Mutating a minibinder against an HTH cro/C1-type domain protein

The binder covered a mostly helical surface of an HTH cro/C1-type domain-containing protein from Pseudomonadota, where leucines, a methionine and a valine lay among charged and polar side chains. All structures and changes in binding described here came from computation, not experiment.

Target sequence: MDKRYATLTLPQQLELRKKAISDVLANPQWSLAQAVRHLKKTMHLTTAELAQLAGISFRTLQDIEREKSEGTVQTMNRVFGVLGLKLGVVRVSHDDEFRAVSAPESAHEA

Starting minibinder, 88 residues: SNLTLNVEVPEDGILDDEDKREARKALRKLLRKVRSKRAKRILREGIEYLKEVAPEDALFLIRLVAQDLGIPANIKYFKGGRGRRRAQ

Computed backbone of the complex, before any changes:
Amino acid sequence: MDKRYATLTLPQQLELRKKAISDVLANPQWSLAQAVRHLKKTMHLTTAELAQLAGISFRTLQDIEREKSEGTVQTMNRVFGVLGLKLGVVRVSHDDEFRAVSAPESAHEA
Amino acid sequence: SNLTLNVEVPEDGILDDEDKREARKALRKLLRKVRSKRAKRILREGIEYLKEVAPEDALFLIRLVAQDLGIPANIKYFKGGRGRRRAQ
């Protein structure tokens, strides 16, 4: 079977992960399925590879990706745990609260 | 034949220096058991990068090393503070 990681070095894979982290944090409106699809694309992972990295079954991840299941909080934390992230609570806002206090632009201030 | 990467990590998945040292010890045990130059290179690189990687990134690196080797990663989570589980 093809080794998808065989063409990337460990530092290269870590850099792709840093980008994936940044993208997820910049897009809190994404569903889990959207985040999973983005992680796979950005990090050059198959569904099987991502499931193995997250420590969940292939079927569980596939169901989430295909929107057959929303996943449990534990499963979501395992998937986001690949990026060193976990679910938390935020205040509900009727405006752009996500941008007002922790906007990604402030992290990129030149 | 029955190689598995066994590592205990904190429940939050953030590895301090002691946790990284335990992970590197596990990788060094595998390094003595694997035969191929490719497997040895992957393990040596993992050992070195575990020294440099941020605490938040170490678990991913451990899982990635196991995946590149084609072996299972058995990650056991422990509760409590970092380094506090060491009574020995």

Each variant was made from the current lead, initially the starting design. Target residues are identified as such, and all others belong to the binder.

1. The first variant combined G46E in helix 2 with F60W in helix 3. G46 had grazed target L10, while F60 had packed against target L14, R17, M43, L53 and V82. Predicted affinity decreased, and the lead stood. No reliable pose emerged, so the loss could not be traced to either mutation.

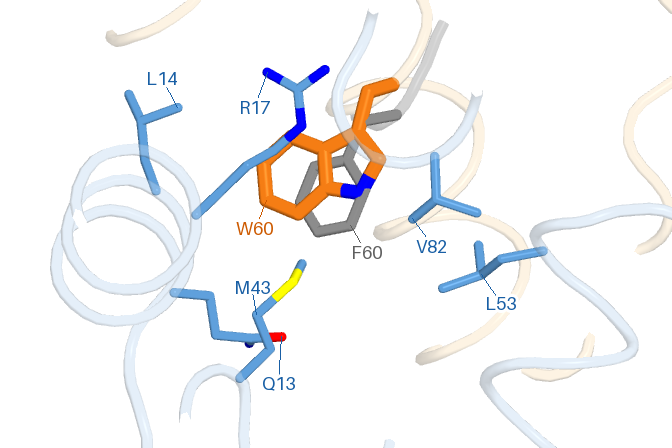
F60W near target L14, R17, M43 and V82, with the old side chain gray, the new one orange and target residues blue. In every panel, a dashed line is a polar contact in that particular model; the text goes by what most predictions agree on, which may be fewer bonds.

2. F60L shrank the same phenylalanine, and L64S replaced a helix 3 leucine that touched target L10 and Q13. Predicted affinity was essentially unchanged, and neither mutation was kept. The binder shifted, placing L60 against target L14, R17 and I21. S64 and Q67 hydrogen-bonded to target R17, while the D57 salt bridge moved from target R17 to K18. These new interactions may have offset those lost.

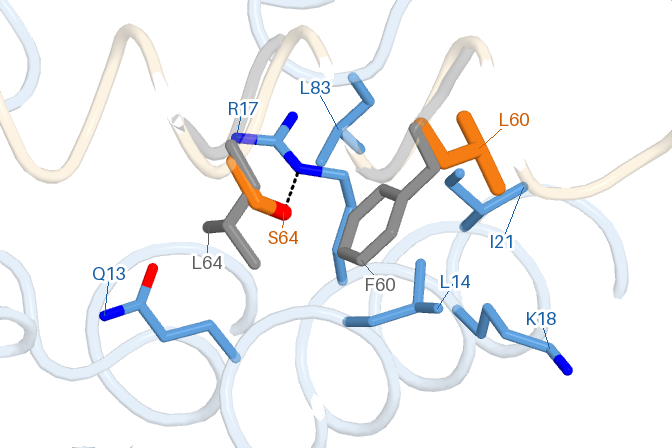
F60L and L64S near target L14, R17, K18 and I21, with the old binder laid onto the new pose.

3. R63K and L64M changed neighbors in helix 3, where R63 had rested on target L53 and L64 on target L10 and Q13. The variant was predicted to bind better and became the current lead. K63 kept the packing and added a hydrogen bond to the backbone of target L53, while M64 spanned target Q13 and L53. Either the new bond or methionine's flexible reach could have helped.

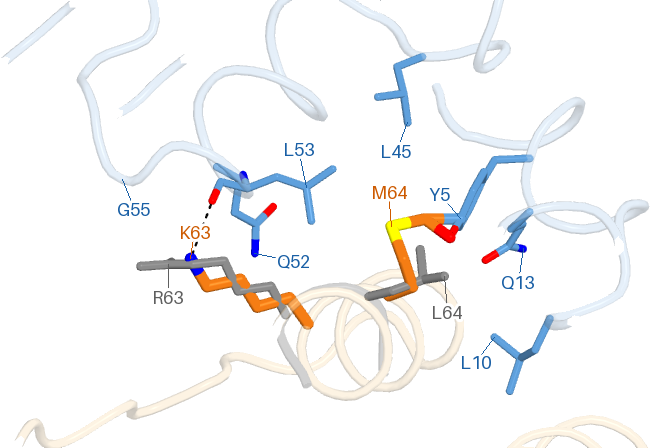
R63K and L64M with target L10, Q13 and L53.

4. Q67L replaced a helix 3 glutamine that packed against target E49 and L53 and hydrogen-bonded to target Q52 and the E49 backbone. Predicted affinity increased greatly, and the mutation was carried forward. L67 lay against target E49, Q52 and L53 without those bonds. Leucine probably suited the nonpolar surface formed by the target leucine and the carbon stems of its polar neighbors.

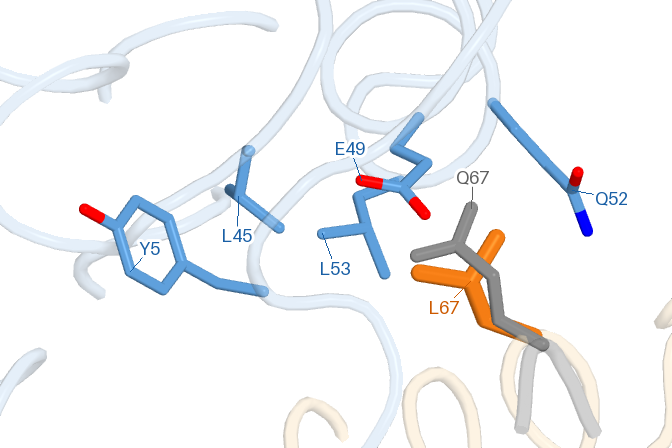
Q67L with target E49, Q52 and L53.

5. V65A trimmed a helix 3 valine that skimmed target L10, and L67R replaced the leucine lying on target E49, Q52 and L53. The pair was predicted to bind worse and was dropped. A65 packed against target L10, while R67 formed a salt bridge with target E49 and a hydrogen bond to target Q13. These polar gains may not have repaid the packing lost at position 67.

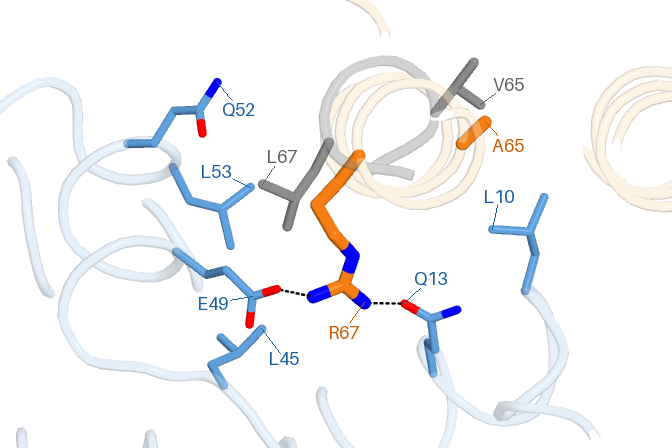
V65A and L67R with target L10, Q13 and E49.

6. E56W and L61F introduced aromatic rings into helix 3, where E56 had brushed target R17 and L61 had packed against target L10. Predicted affinity decreased, leaving the lead unchanged. The W56 backbone hydrogen-bonded to target R17, and F61 still touched target L10, but Y49 no longer did. The added bulk may have disturbed nearby packing.

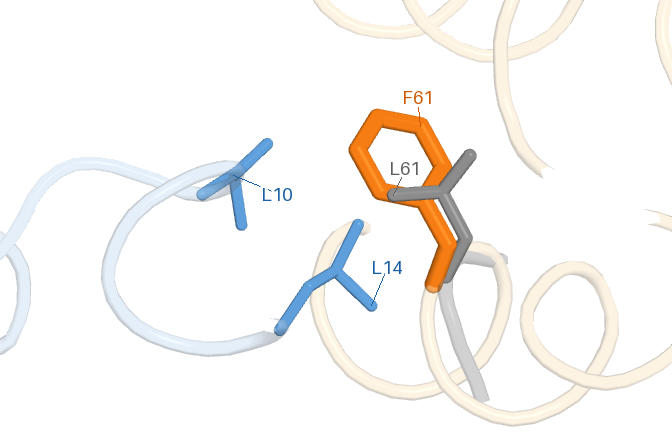
L61F beside target L10 and L14.

7. L67F put a ring in place of the leucine contacting target E49, Q52 and L53. This variant was predicted to bind far worse and was discarded. F67 retained target E49 and Q52 but lost L53, suggesting that side-chain shape mattered here as well as hydrophobicity.

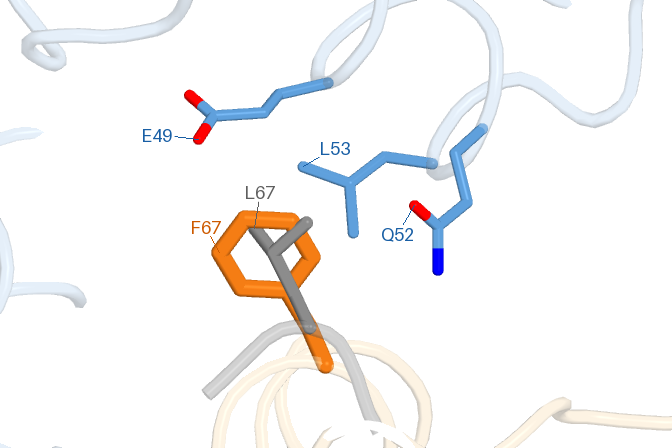
L67F beside target E49, Q52 and L53.

8. L61Y and V65I enlarged two residues facing target L10, which L61 had touched firmly and V65 only lightly. Predicted affinity fell, so neither was retained. Y61 reached both target L10 and L14, while I65 remained marginal. The contacts did not explain the decrease.

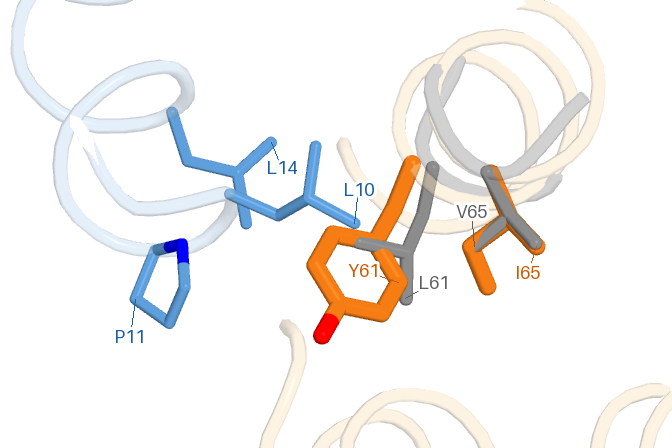
L61Y and V65I with target L10, P11 and L14.

9. D57W replaced the helix 3 aspartate that formed a salt bridge with target R17, and F60L removed the ring lying against target Q13, L14, R17, M43 and V82. A large decrease in predicted affinity followed, and the lead stood. W57 touched target I21, and L60 held only target R17. Losing the charge pair and much of the hydrophobic packing together was the likely cause.

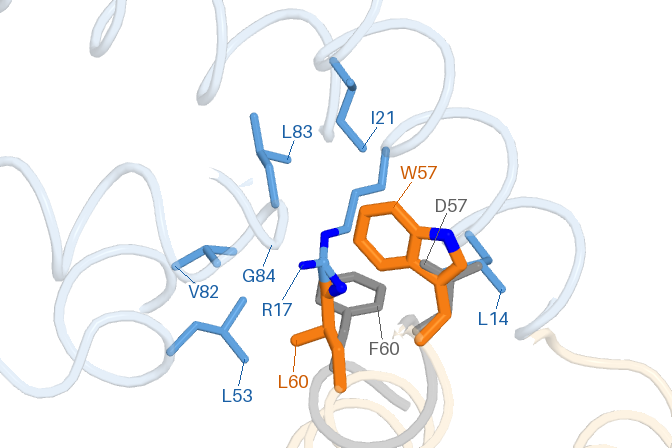
D57W and F60L with target L14, R17, I21 and V82.

10. L67Y exchanged the leucine on target E49, Q52 and L53 for tyrosine. The result was predicted to bind much worse and was set aside. Y67 packed against and hydrogen-bonded to target E49 but left target Q52 and L53. Like phenylalanine, it seemed unable to settle where leucine had.

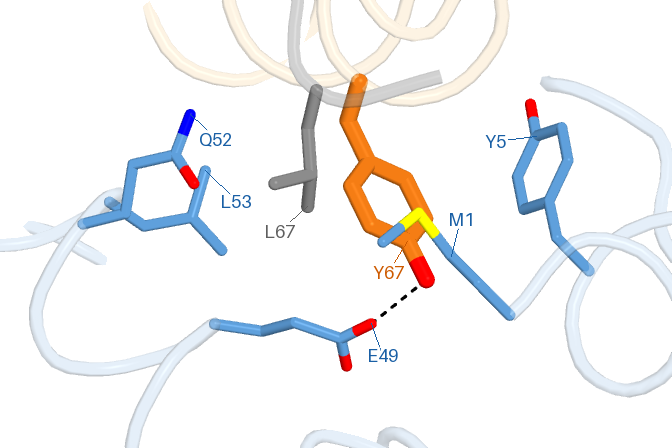
L67Y near target E49, Q52 and L53.

11. D57F changed only the aspartate paired with target R17. Predicted affinity decreased sharply, and D57 stayed. F57 lay along target R17 and K18 but could not complement their positive charges, which suggested that the salt bridge was worth more than this packing.

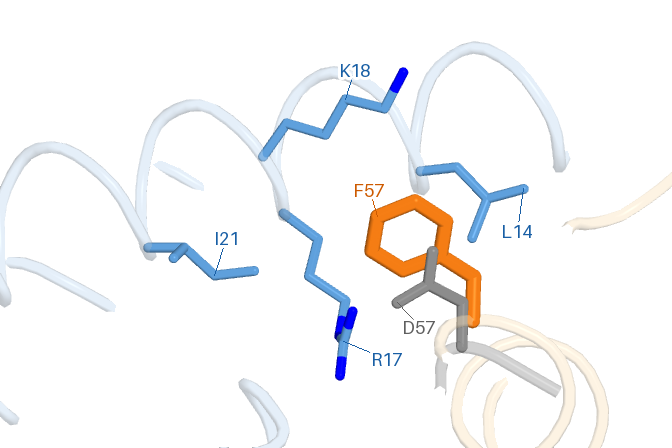
D57F with target R17 and K18.

12. E56P replaced the glutamate that made glancing contact with target R17. The variant was predicted to bind about as well as the current lead and was not adopted. P56 only brushed target R17 and G84, consistent with a peripheral position that contributed little.

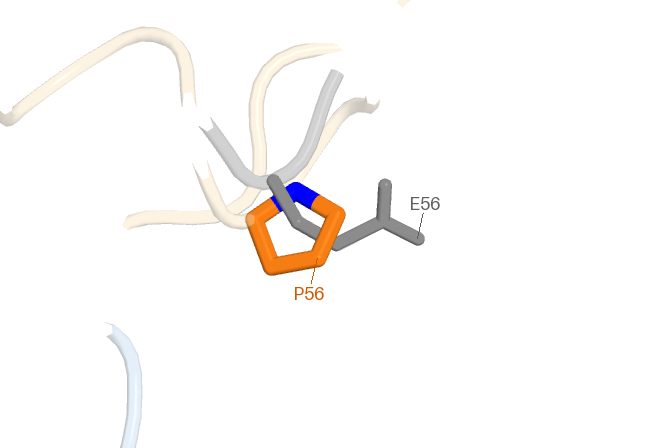
E56P, with no target residue close enough to be drawn.

13. E45D in helix 2 and D68L in helix 3 altered two acidic residues that had scarcely reached target L10. Predicted affinity increased, and both mutations entered the lead. D45 and L68 each packed against target L10, while Y49 and L61 gained contact with target L14. Replacing a charge with a hydrophobic side chain beside a target leucine plausibly helped, although this variant did not separate the mutations.

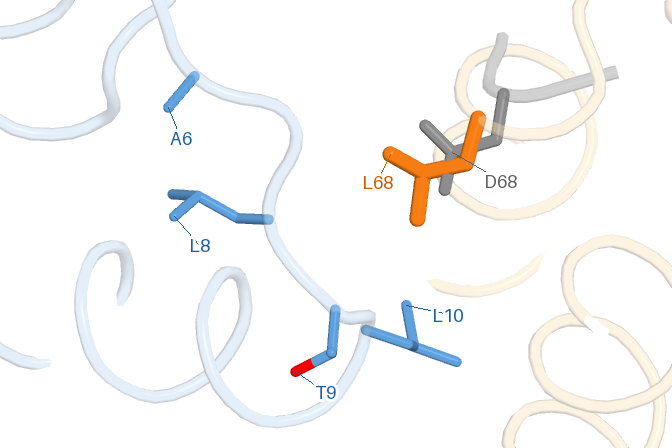
D68L beside target L8, T9 and L10.

14. D45T and D57Y replaced two aspartates, the first resting on target L10 and the second salt-bridged to target R17. This combination was predicted to bind far worse and was dropped. T45 preserved its contact, whereas Y57 left target R17 for K18. The broken salt bridge was again the likeliest explanation.

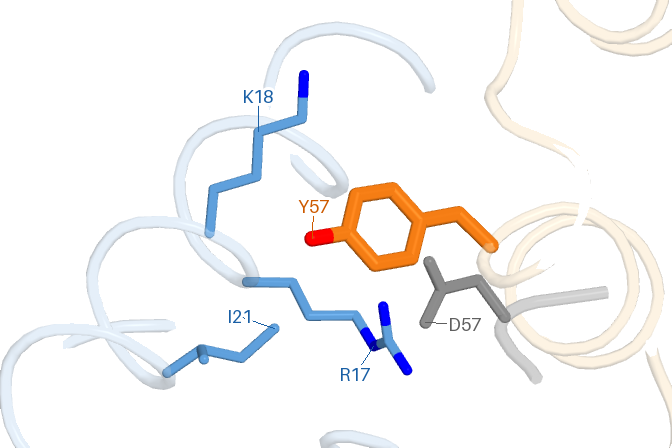
D57Y with target R17, K18 and I21.

15. M64L restored the original residue where methionine now touched target L10, Q13 and L53. Predicted affinity decreased, so M64 remained. L64 contacted target L10 and Q13 but fell short of L53. This single mutation supported the inference that methionine's longer, unbranched chain was useful.

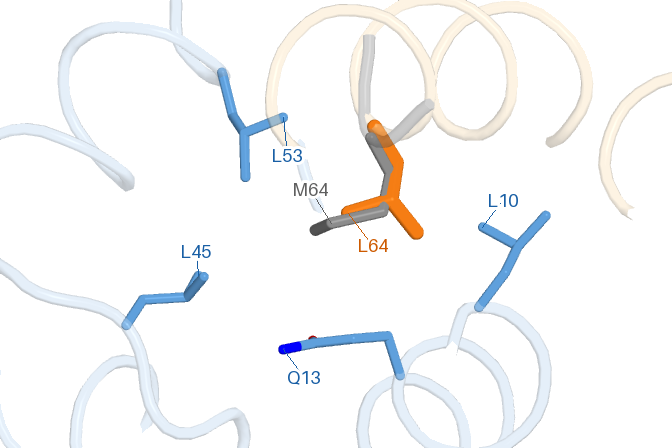
M64L with target L10, Q13 and L53.

16. F60H changed the ring on target L14, R17, M43 and V82, and L68R changed the leucine on target L10. With both, the design was predicted to bind worse, and the lead held. H60 lost target M43 and V82, while R68 kept target L10 and hydrogen-bonded to the backbone of target L8. A smaller, polar ring probably suited the hydrophobic patch less well, though arginine may also have contributed.

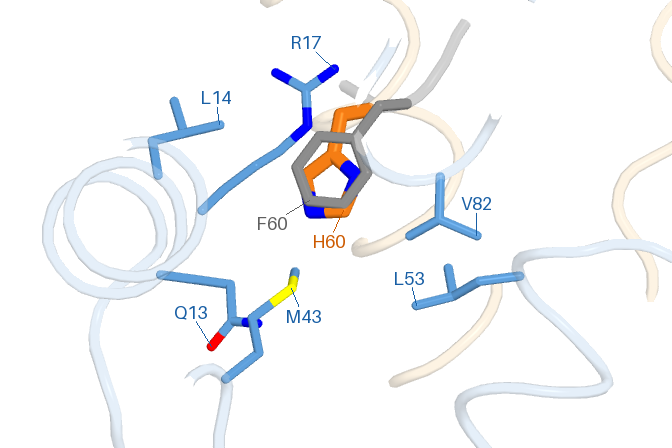
F60H near target L14, R17, M43 and V82.

17. L67V and L68G shortened adjacent leucines, which had touched target E49 and L53, and target L10, respectively. Predicted affinity went down, and neither was kept. V67 packed against target E49, Q52 and L53, but G68 made no lasting contact. The lost packing at position 68, or glycine's tendency to loosen helices, could have been responsible.

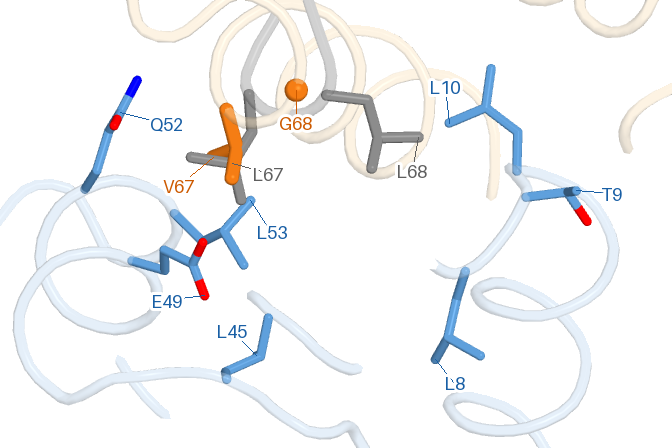
L67V and L68G with target L10, E49, Q52 and L53.

18. L68A alone cut back the leucine on target L10. It was predicted to bind worse, and L68 was retained. A68 had no stable contact with the target, and L61 lost target L14. Because alanine favors helices, the decrease pointed to the value of leucine's packing.

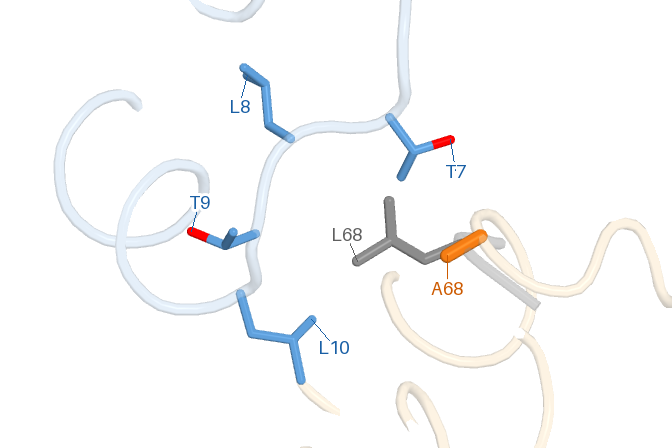
L68A beside target L8, T9 and L10.

The best design was variant 13, carrying E45D, R63K, L64M, Q67L and D68L. It was predicted to bind far better than the starting design, with a confidently modelled interface.

Final sequence: SNLTLNVEVPEDGILDDEDKREARKALRKLLRKVRSKRAKRILRDGIEYLKEVAPEDALFLIKMVALLLGIPANIKYFKGGRGRRRAQ

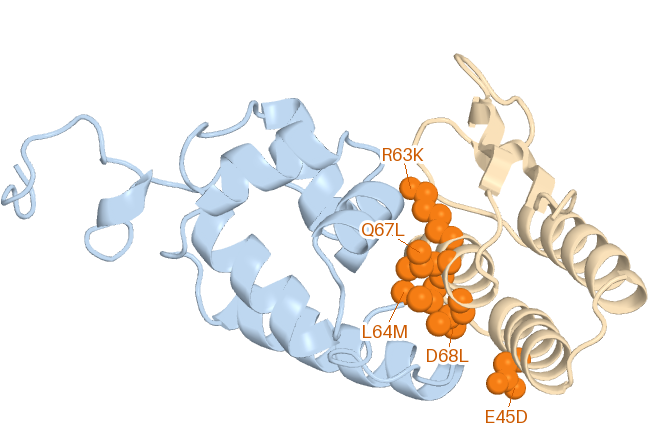
The final complex, with the target pale blue, the binder pale orange and side chains that differ from the start as orange spheres.

Overall, the predictions favored a largely hydrophobic face on helix 3, supported by a salt bridge from D57 to target R17. F60 covered target L14, M43 and V82, flexible M64 reached from target L10 to L53, and K63 hydrogen-bonded to the backbone of target L53. Leucine was preferred at position 67, against target E49 and L53, and at position 68, where it joined D45, L61 and V65 around target L10.

The predictions disfavored aromatic residues at positions 57 and 67 most strongly, and also very small residues at 68. Variants with aromatics at 61 or substitutes for F60 brought no gain, although each carried a second mutation. On this surface, new polar contacts seldom made up in predicted affinity for the loss of well-fitted hydrophobic packing.